# Fitting a minibinder to a surface of rings and charges

How can a small protein grip a surface where aromatic rings sit among lysines and arginines? Rings favor close nonpolar cover, while charged groups need water or a polar partner. That is the problem this site on Bis(5'-nucleosyl)-tetraphosphatase [asymmetrical], from Candidatus Bathyarchaeota archaeon, poses for a 66-residue helical minibinder.

The target sequence: MVKFLVTQVSAGGVVFRREKDKILFFLLGFKERGVWCLPKGIIEKGESELEAAKREVTEETGIKNLKLINKIGSINYQFWFKRKRIDKTVHFYLFETDQVETKIGEEHDTYGWFTFNEALKALSYPSEKEVLKKAYEAISKKDLLSFMERSPLKDGNK

The starting binder: LFELIVQFLQNQYPDLTEDQVYDVMDRLEDRQGFDFEYYAMLNDGSESELSDEQIAAIREAVREVR

Co-folded model of the target and the binder:
């Protein structure tokens, strides 16, 4: 077999918004296959990881109001394409939005806003489920710290 | 998925040359059921067997290469 390894680097995001007491995550989907996934795409020449993540999320979801929370992590996998073995890495960032209006691109045919548990069940790829778990942990840590700064110490509520 | 197809070809068509294997793969890549990136991302939940439809397509591709 021809052994030609080509590196491909992509970036994407976990996008969430708050609705009352709920945290909702944005997923893209393909109805025919029943596949749900996170927005991501190839980093273009001259872009940083973060620039690419924001651009790809905006292009695929129509969401422009993206507040960076943190970098979540990366996934790596290999696949065959056109007589080459592709070694692909995807860097994921966590974004908060207050934007409800969305306009998905032509590459996907559906979308949804999901609670954590719904999104975890819906995501098709094990690696993206792990990314979502890390995103949820980061949000939860942030919320706990914010609660502690605003609330009295836990001793007067019992 | 790529590895499953290569194993199938080696077992069922041991006389194929390396070039013929590549030609078979080229014919399959644009067909439904052969999205290699999709199956690579499912690796924990989808590494089982080729479907009957996939096997039929592989056999057809082999006939076209020979």
């Amino acid at each position: 077999m021809v052994k030609f390894l080509v590196t491909q680097v992509s970036a994407g995001g976990v996008v969430f918004r708050r609705e009352k007491d709920k945290i909702l995550f944005f997923l893209l989907g393909f109805k025919e296959r029943g596949v749900w996934c996170l927005p991501k795409g190839i980093i273009e020449k001259g872009e940083s990881e973060l620039e690419a993540a924001k651009r790809e999320v905006t292009e695929e979801t129509g969401i422009k109001n993206l507040k960076l929370i943190n970098k979540i992590g990366s996934i790596n996998y290999q696949f065959w394409f056109k007589r080459k073995r592709i070694d692909k890495t995807v860097h994921f960032y966590l974004f908060e939005t207050d934007q409800v209006e969305t306009k998905i691109g032509e590459e996907h045919d559906t979308y949804g806003w999901f609670t954590f548990n719904e999104a975890l069940k819906a995501l098709s790829y094990p690696s993206e489920k792990e990314v979502l778990k890390k995103a949820y942990e980061a949000i939860s840590k942030k919320d706990l710290l914010s609660f502690m700064e605003r609330s009295p110490l836990k001793d007067g509520n019992k | 998925l790529f590895e499953l197809i290569v194993q199938f070809l080696q077992n069922q068509y041991p006389d194929l040359t390396e070039d013929q294997v590549y030609d078979v793969m080229d014919r399959l890549e644009d067909r439904q059921g052969f999205d290699f990136e999709y199956y690579a991302m499912l690796n924990d939940g989808s590494e089982s067997e080729l479907s009957d439809e996939q096997i039929a397509a592989i056999r057809e591709a082999v006939r076209e290469v020979r």

Every structure and binding outcome here is a computer model's prediction, not a measurement. Each variant is made from the best design so far, the incumbent, and all changes are in the binder.

## 1. F2M and Y22A

What happens when F2M in helix 1 and Y22A in helix 2 remove two aromatic rings? The pair is expected to enhance affinity, and the variant becomes the incumbent.

Where Phe2 rests only on target Trp80, flexible Met2 also reaches Gln78, Phe79 and Arg85. Ala22 keeps target Trp80 but gives up Met1 and Arg83. Nearby, binder Asp19 gains a salt bridge to target Arg83, and binder Asp26 replaces Glu29 as the hydrogen-bond partner of Trp80. A smaller residue at 22 may let its neighbors settle in, though either change could carry the gain.

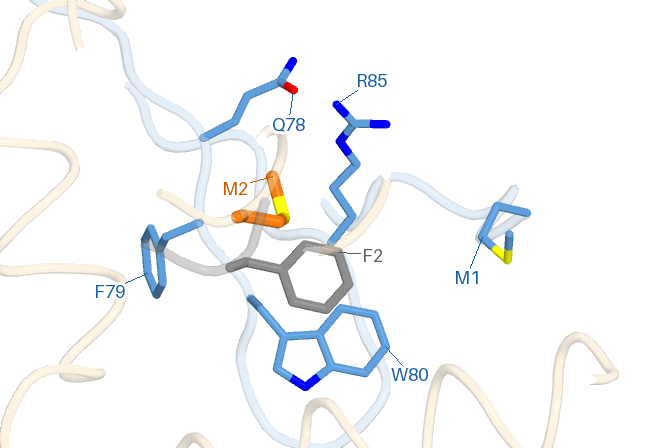
F2M, with the old side chain gray, the new one orange, and target residues including Phe79, Trp80 and Arg85 blue. Each close-up shows one of several predicted models, with close polar atoms joined by dashes; the text counts only contacts that most of the models share.

## 2. E3I and E37Y

Can two glutamates give way to uncharged side chains, through E3I in helix 1 and E37Y in helix 3? Affinity is expected to fall sharply, so the incumbent stays.

Ile3 loses the salt bridge to target Arg85. Tyr37 still lies against target Tyr77 and Phe79, but lacks the glutamate's hydrogen bond to Tyr77 and salt bridge to Lys88. Binder Tyr38 also slips off target Tyr125. Nonpolar bulk seems a poor substitute for these paired charges.

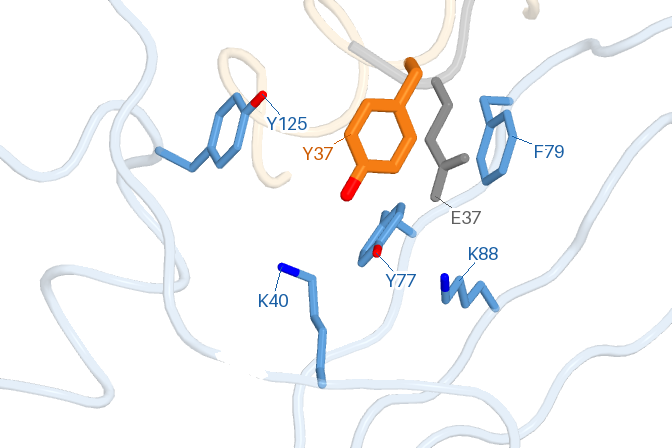
E37Y beside target Tyr77, Phe79 and Lys88.

## 3. V21M and D26S

How does helix 2 take V21M with D26S? This variant is expected to reduce affinity greatly and is set aside.

Binder Asp26 hydrogen-bonds to target Trp80 and engages both the backbone and the charge of Arg83, whereas short, neutral serine only grazes them. Met21 also loses the valine's contact with target Met1. The broken aspartate network is the likelier cause, although it is not tested alone.

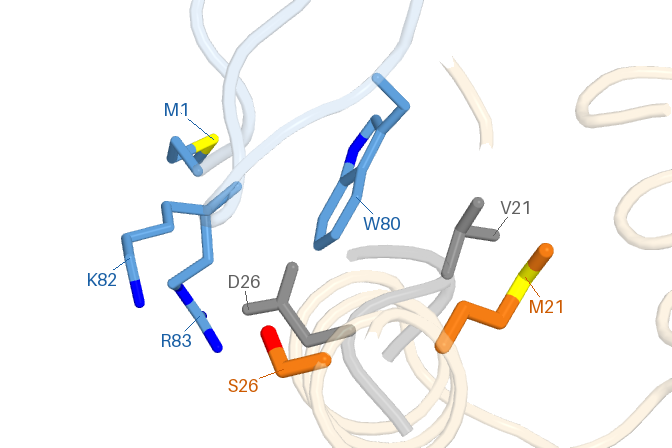
D26S and V21M with target Met1, Trp80, Lys82 and Arg83.

## 4. M2A and F36Y

Suppose M2A trims a side chain in helix 1 while F36Y adds a hydroxyl in helix 3: what follows? A large reduction in affinity is expected, and neither change is kept.

Ala2 scarcely reaches target Trp80, abandoning the methionine's broad contact along that strand. Tyr36 leans on Trp80 just as phenylalanine does, so suspicion falls on position 2.

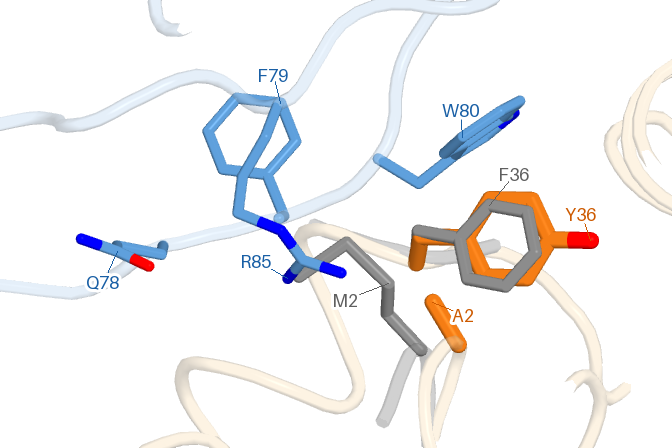
M2A and F36Y near target Gln78, Phe79, Trp80 and Arg85.

## 5. A22L and E29D

What about lengthening one side chain of helix 2 and shortening another, with A22L and E29D? Together they are expected to reduce affinity, and the incumbent holds.

Leu22 adds contact with target Arg83, but binder Asp26 loses its salt bridge to that arginine. Asp29 gives up the glutamate's packing against target Phe81 and its hydrogen bond to the Lys82 backbone. Crowding by leucine or a poorly placed carboxylate could be responsible.

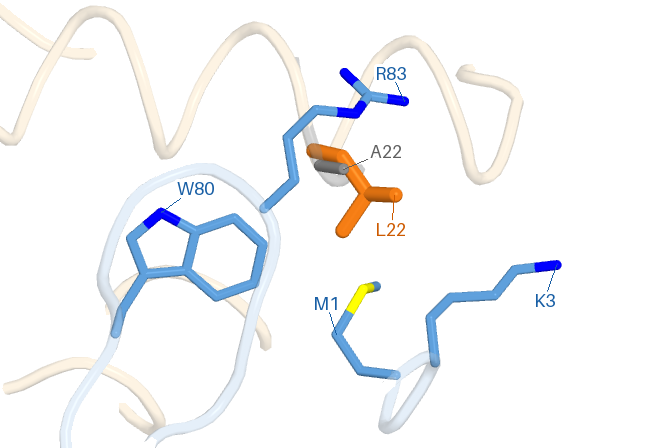
A22L with target Met1, Lys3, Trp80 and Arg83.

## 6. M25W and Y38E

Can helix 2 gain a ring through M25W while helix 3 loses one through Y38E? Expected affinity drops steeply, and the variant is discarded.

In the incumbent, Met25 sits against target Trp80, and Tyr38 against target Arg33 and Tyr125. The variant cannot be placed reliably on the target, so there are no new contacts to read. Tryptophan may be too bulky, or glutamate may leave an aromatic patch uncovered.

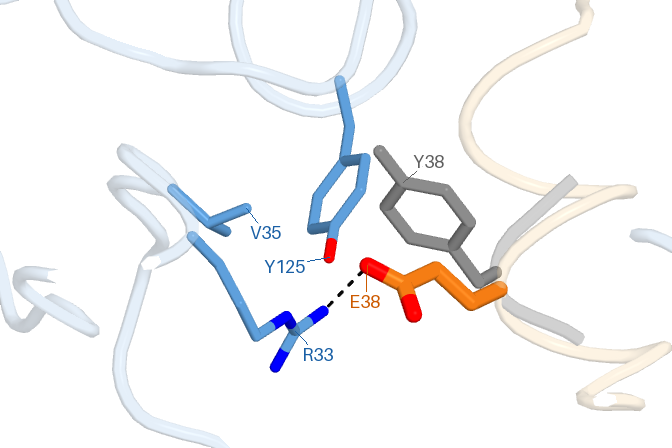
Y38E beside target Arg33, Val35 and Tyr125.

## 7. E18R and F36Y

What if F36Y comes with a charge reversal in helix 2, E18R? Affinity is expected to stay about the same, and the incumbent remains.

Arg18 lets go of target Met1, while Tyr36 keeps the ring contact with target Trp80. The hydroxyl appears tolerable, which strengthens the inference that M2A causes the loss in variant 4.

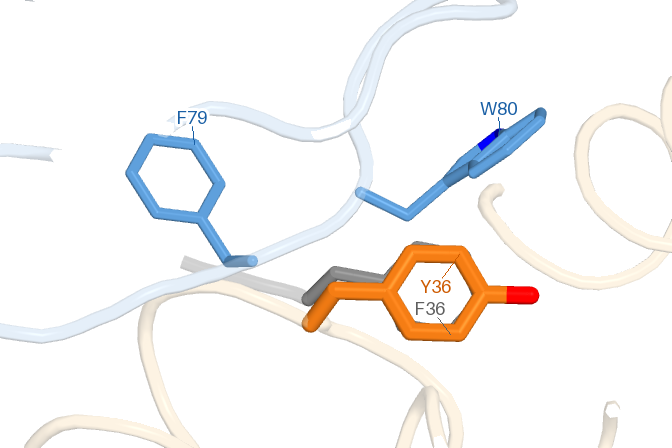
F36Y next to target Phe79 and Trp80.

## 8. V21I and E29N

Does it matter if V21I adds a carbon to helix 2 and E29N removes a charge? The pair is expected to leave affinity essentially unchanged and is not adopted.

Ile21 only brushes target Met1. Asn29 loses the glutamate's hold on target Phe81 and Lys82, and binder Asp26 loses its salt bridge. Variant 5 shares these last losses, so its setback more plausibly comes from Leu22 or from the charge on Asp29.

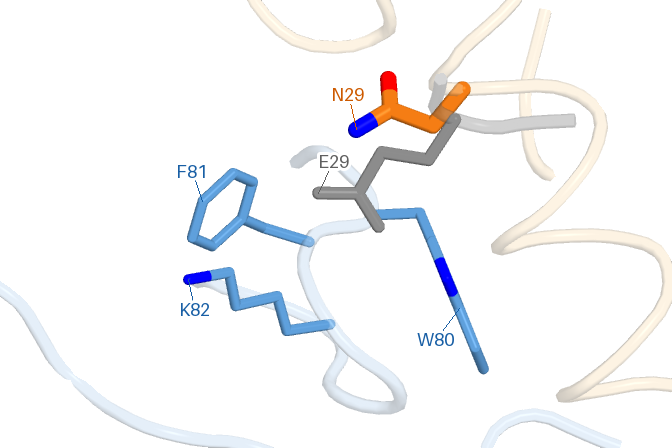
E29N with target Trp80, Phe81 and Lys82.

## 9. M25L and E29F

Would a more hydrophobic helix 2, made by M25L and E29F, suit this site? These changes are expected to reduce affinity, so both are dropped.

Leu25 retains target Trp80. Phe29 retains target Phe81 but cannot hydrogen-bond to the Lys82 backbone, and binder Met2 loses target Phe79. Since variant 8 does without that hydrogen bond, altered packing is the more plausible explanation.

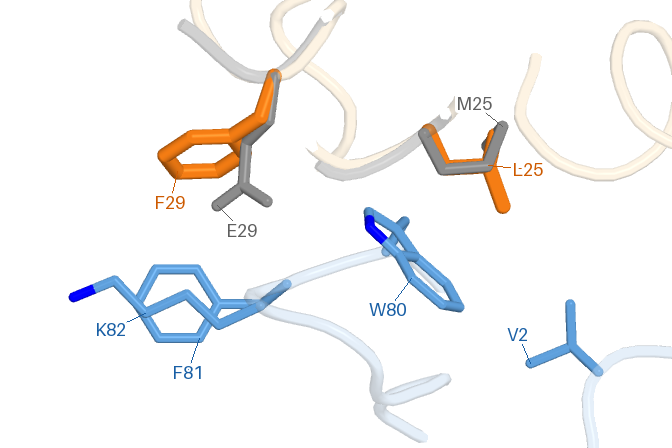
E29F and M25L near target Trp80, Phe81 and Lys82.

## 10. V6I and M41Q

What comes of V6I in helix 1 together with M41Q in helix 3? An enhancement of affinity is expected, making this the new incumbent.

Ile6 loses the valine's contact with target Met1, and Gln41 lies against target Tyr77 and Tyr125 as methionine does. The contacts do not explain the gain. An amide of similar length might suit the partly polar tyrosines, but Ile6 could also contribute.

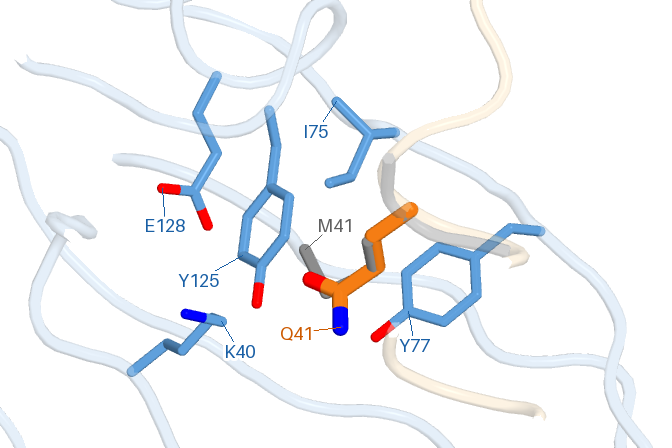
M41Q among target Lys40, Tyr77, Tyr125 and Glu128.

## 11. Q10R and V24T

Do a new charge in helix 1, Q10R, and a new hydroxyl in helix 2, V24T, shift the balance? No appreciable change in affinity is expected, and the incumbent stands.

Gln10 has only a glancing contact with target Met1, which Arg10 lacks here. Neither valine nor threonine at 24 steadily meets the target, so the interface has little at stake.

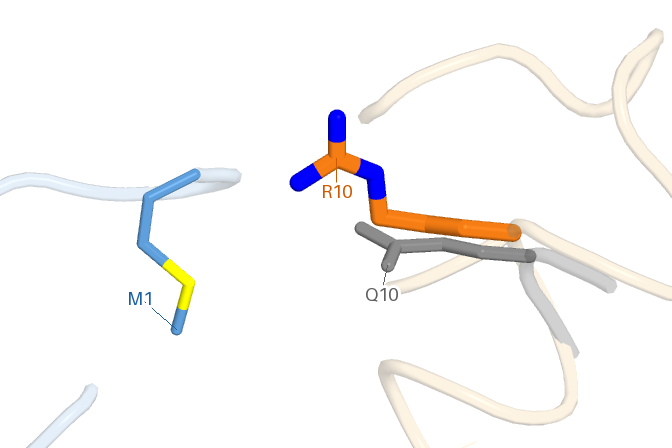
Q10R and target Met1.

## 12. E29A and A61V

What if E29A cuts a helix 2 side chain to a methyl group while A61V enlarges one in helix 4? The combination is expected to enhance affinity and takes over as incumbent.

Ala29 gives up target Phe81 and Lys82, and position 61 has no lasting target contact before or after. Binder Asp26 loses its salt bridge, and binder Tyr38 loses target Val35. These losses do not account for an improvement. Alanine may favor the helix, or valine may firm up the binder's own packing.

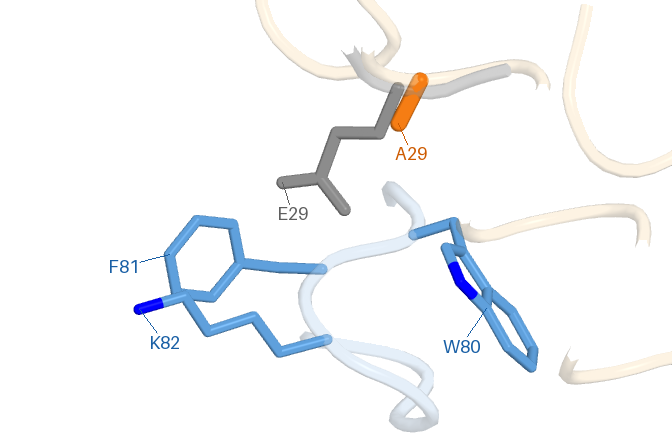
E29A beside target Trp80, Phe81 and Lys82.

## 13. Q10R and R63A

How about adding an arginine to helix 1 with Q10R and removing one from helix 4 with R63A? Expected affinity holds roughly level, and neither change is carried forward.

This time Arg10 skims target Met1, while position 63 stays clear of the target with either side chain. Both positions appear peripheral.

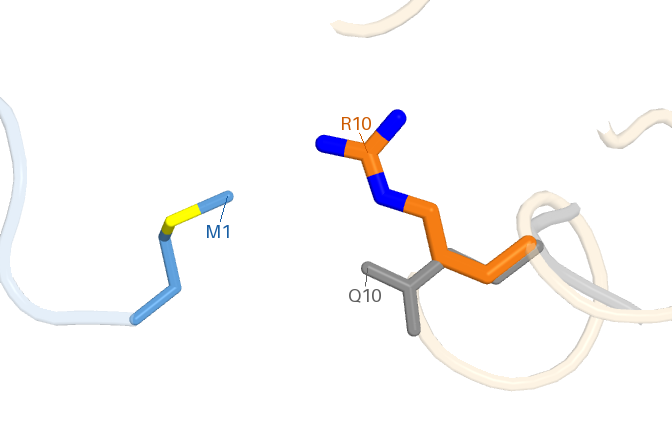
Q10R shown with target Met1.

## 14. F36I and E37D

Is keeping the chemical class enough, as F36I and E37D do in helix 3? The pair is expected to reduce affinity severely, leaving the incumbent in place.

Phe36 ordinarily meets target Trp80, and Glu37 reaches target Tyr77, Phe79 and Lys88. No trustworthy bound arrangement emerges for the variant. Isoleucine lacks a flat face and aspartate is one carbon shorter, so shape, reach or both may matter.

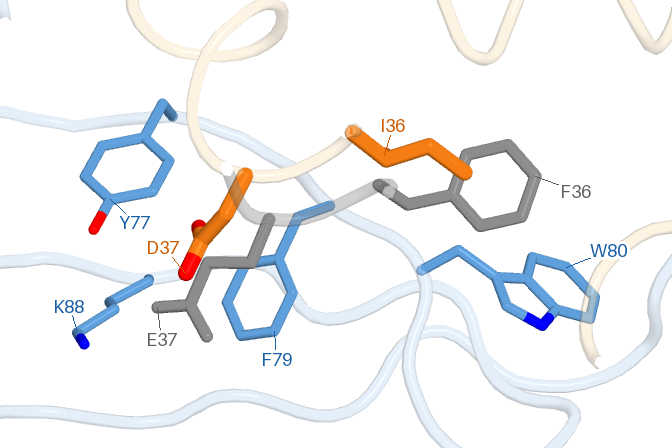
E37D and F36I with target Tyr77, Phe79, Trp80 and Lys88.

## 15. M25I and Q41I

How do two isoleucines fare, introduced by M25I in helix 2 and Q41I in helix 3? A major loss of affinity is expected, and the variant is rejected.

The incumbent's Met25 reaches target Trp80, and its Gln41 reaches target Tyr77 and Tyr125. The variant's placement is too uncertain to show what replaces these contacts. Branching next to the backbone may fit badly where flexible side chains lie.

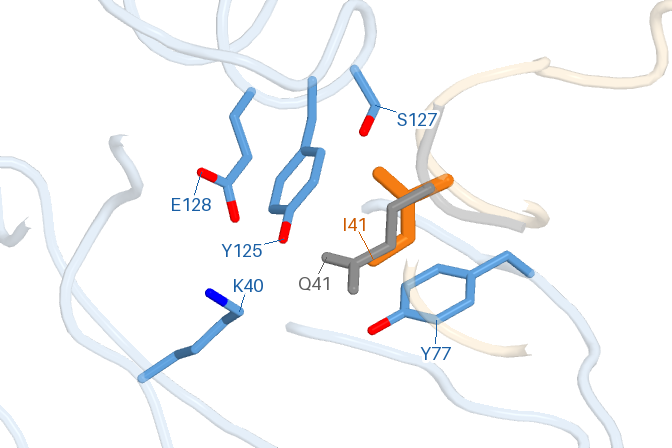
Q41I among target Lys40, Tyr77, Tyr125 and Glu128.

## 16. E3Q and D26V

Can helices 1 and 2 each spare a negative charge, through E3Q and D26V? Doing so is expected to reduce affinity, and the incumbent is retained.

Gln3 trades the salt bridge with target Arg85 for a faint touch. Val26 still rests against target Lys82 and Arg83, but its side chain cannot hydrogen-bond to Trp80 or the Arg83 backbone. Either polar loss could explain the result.

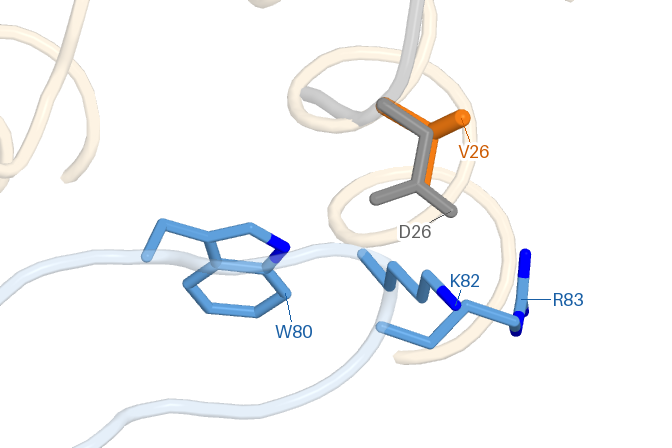
D26V near target Trp80, Lys82 and Arg83.

## What this target wants from a binder

The best design overall is variant 12, which carries F2M, V6I, Y22A, E29A, M41Q and A61V. Its interface is confidently modelled, and its predicted affinity is far above that of the start.

Its sequence: LMELIIQFLQNQYPDLTEDQVADVMDRLADRQGFDFEYYAQLNDGSESELSDEQIAAIREVVREVR

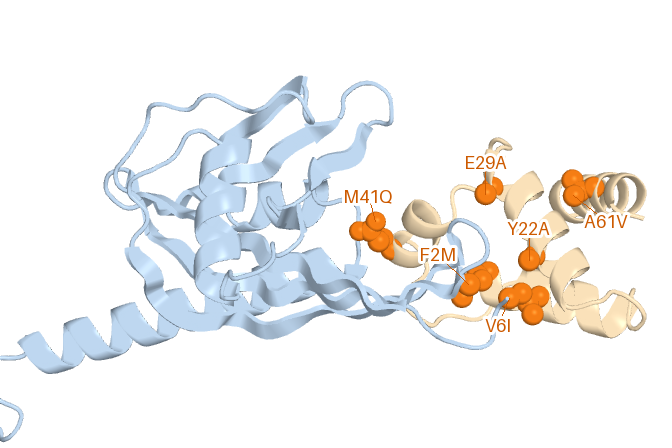
The final complex, with the target pale blue, the binder pale orange and side chains that differ from the start as orange spheres.

The predictions favor surrounding target Trp80 with nonpolar side chains of particular shapes: flexible methionines at binder positions 2 and 25, a small alanine at 22, and an aromatic ring at 36. Along helix 3, they favor binder Tyr38 and Leu42 against target Tyr125, with an unbranched Gln41 spanning target Tyr77 and Tyr125.

Around this packing, they favor acids with the reach to meet specific partners. Binder Glu3 pairs with target Arg85, binder Asp19 and Asp23 with target Arg83, and binder Asp35 with target Arg33. Binder Glu37 links target Tyr77 and Lys88, while binder Asp26 hydrogen-bonds to target Trp80 and the Arg83 backbone. Binder position 29 can be small, and positions 10, 18, 24 and 63 appear tolerant of the changes tried.

Because the changes come in pairs, blame on any single one is an inference. With that caution, the predictions favor designs that avoid removing the acids at 3, 26 and 37, shortening the side chains at 2 and 37, losing the rings at 36 and 38, or placing bulky or branched residues at 25 and 41.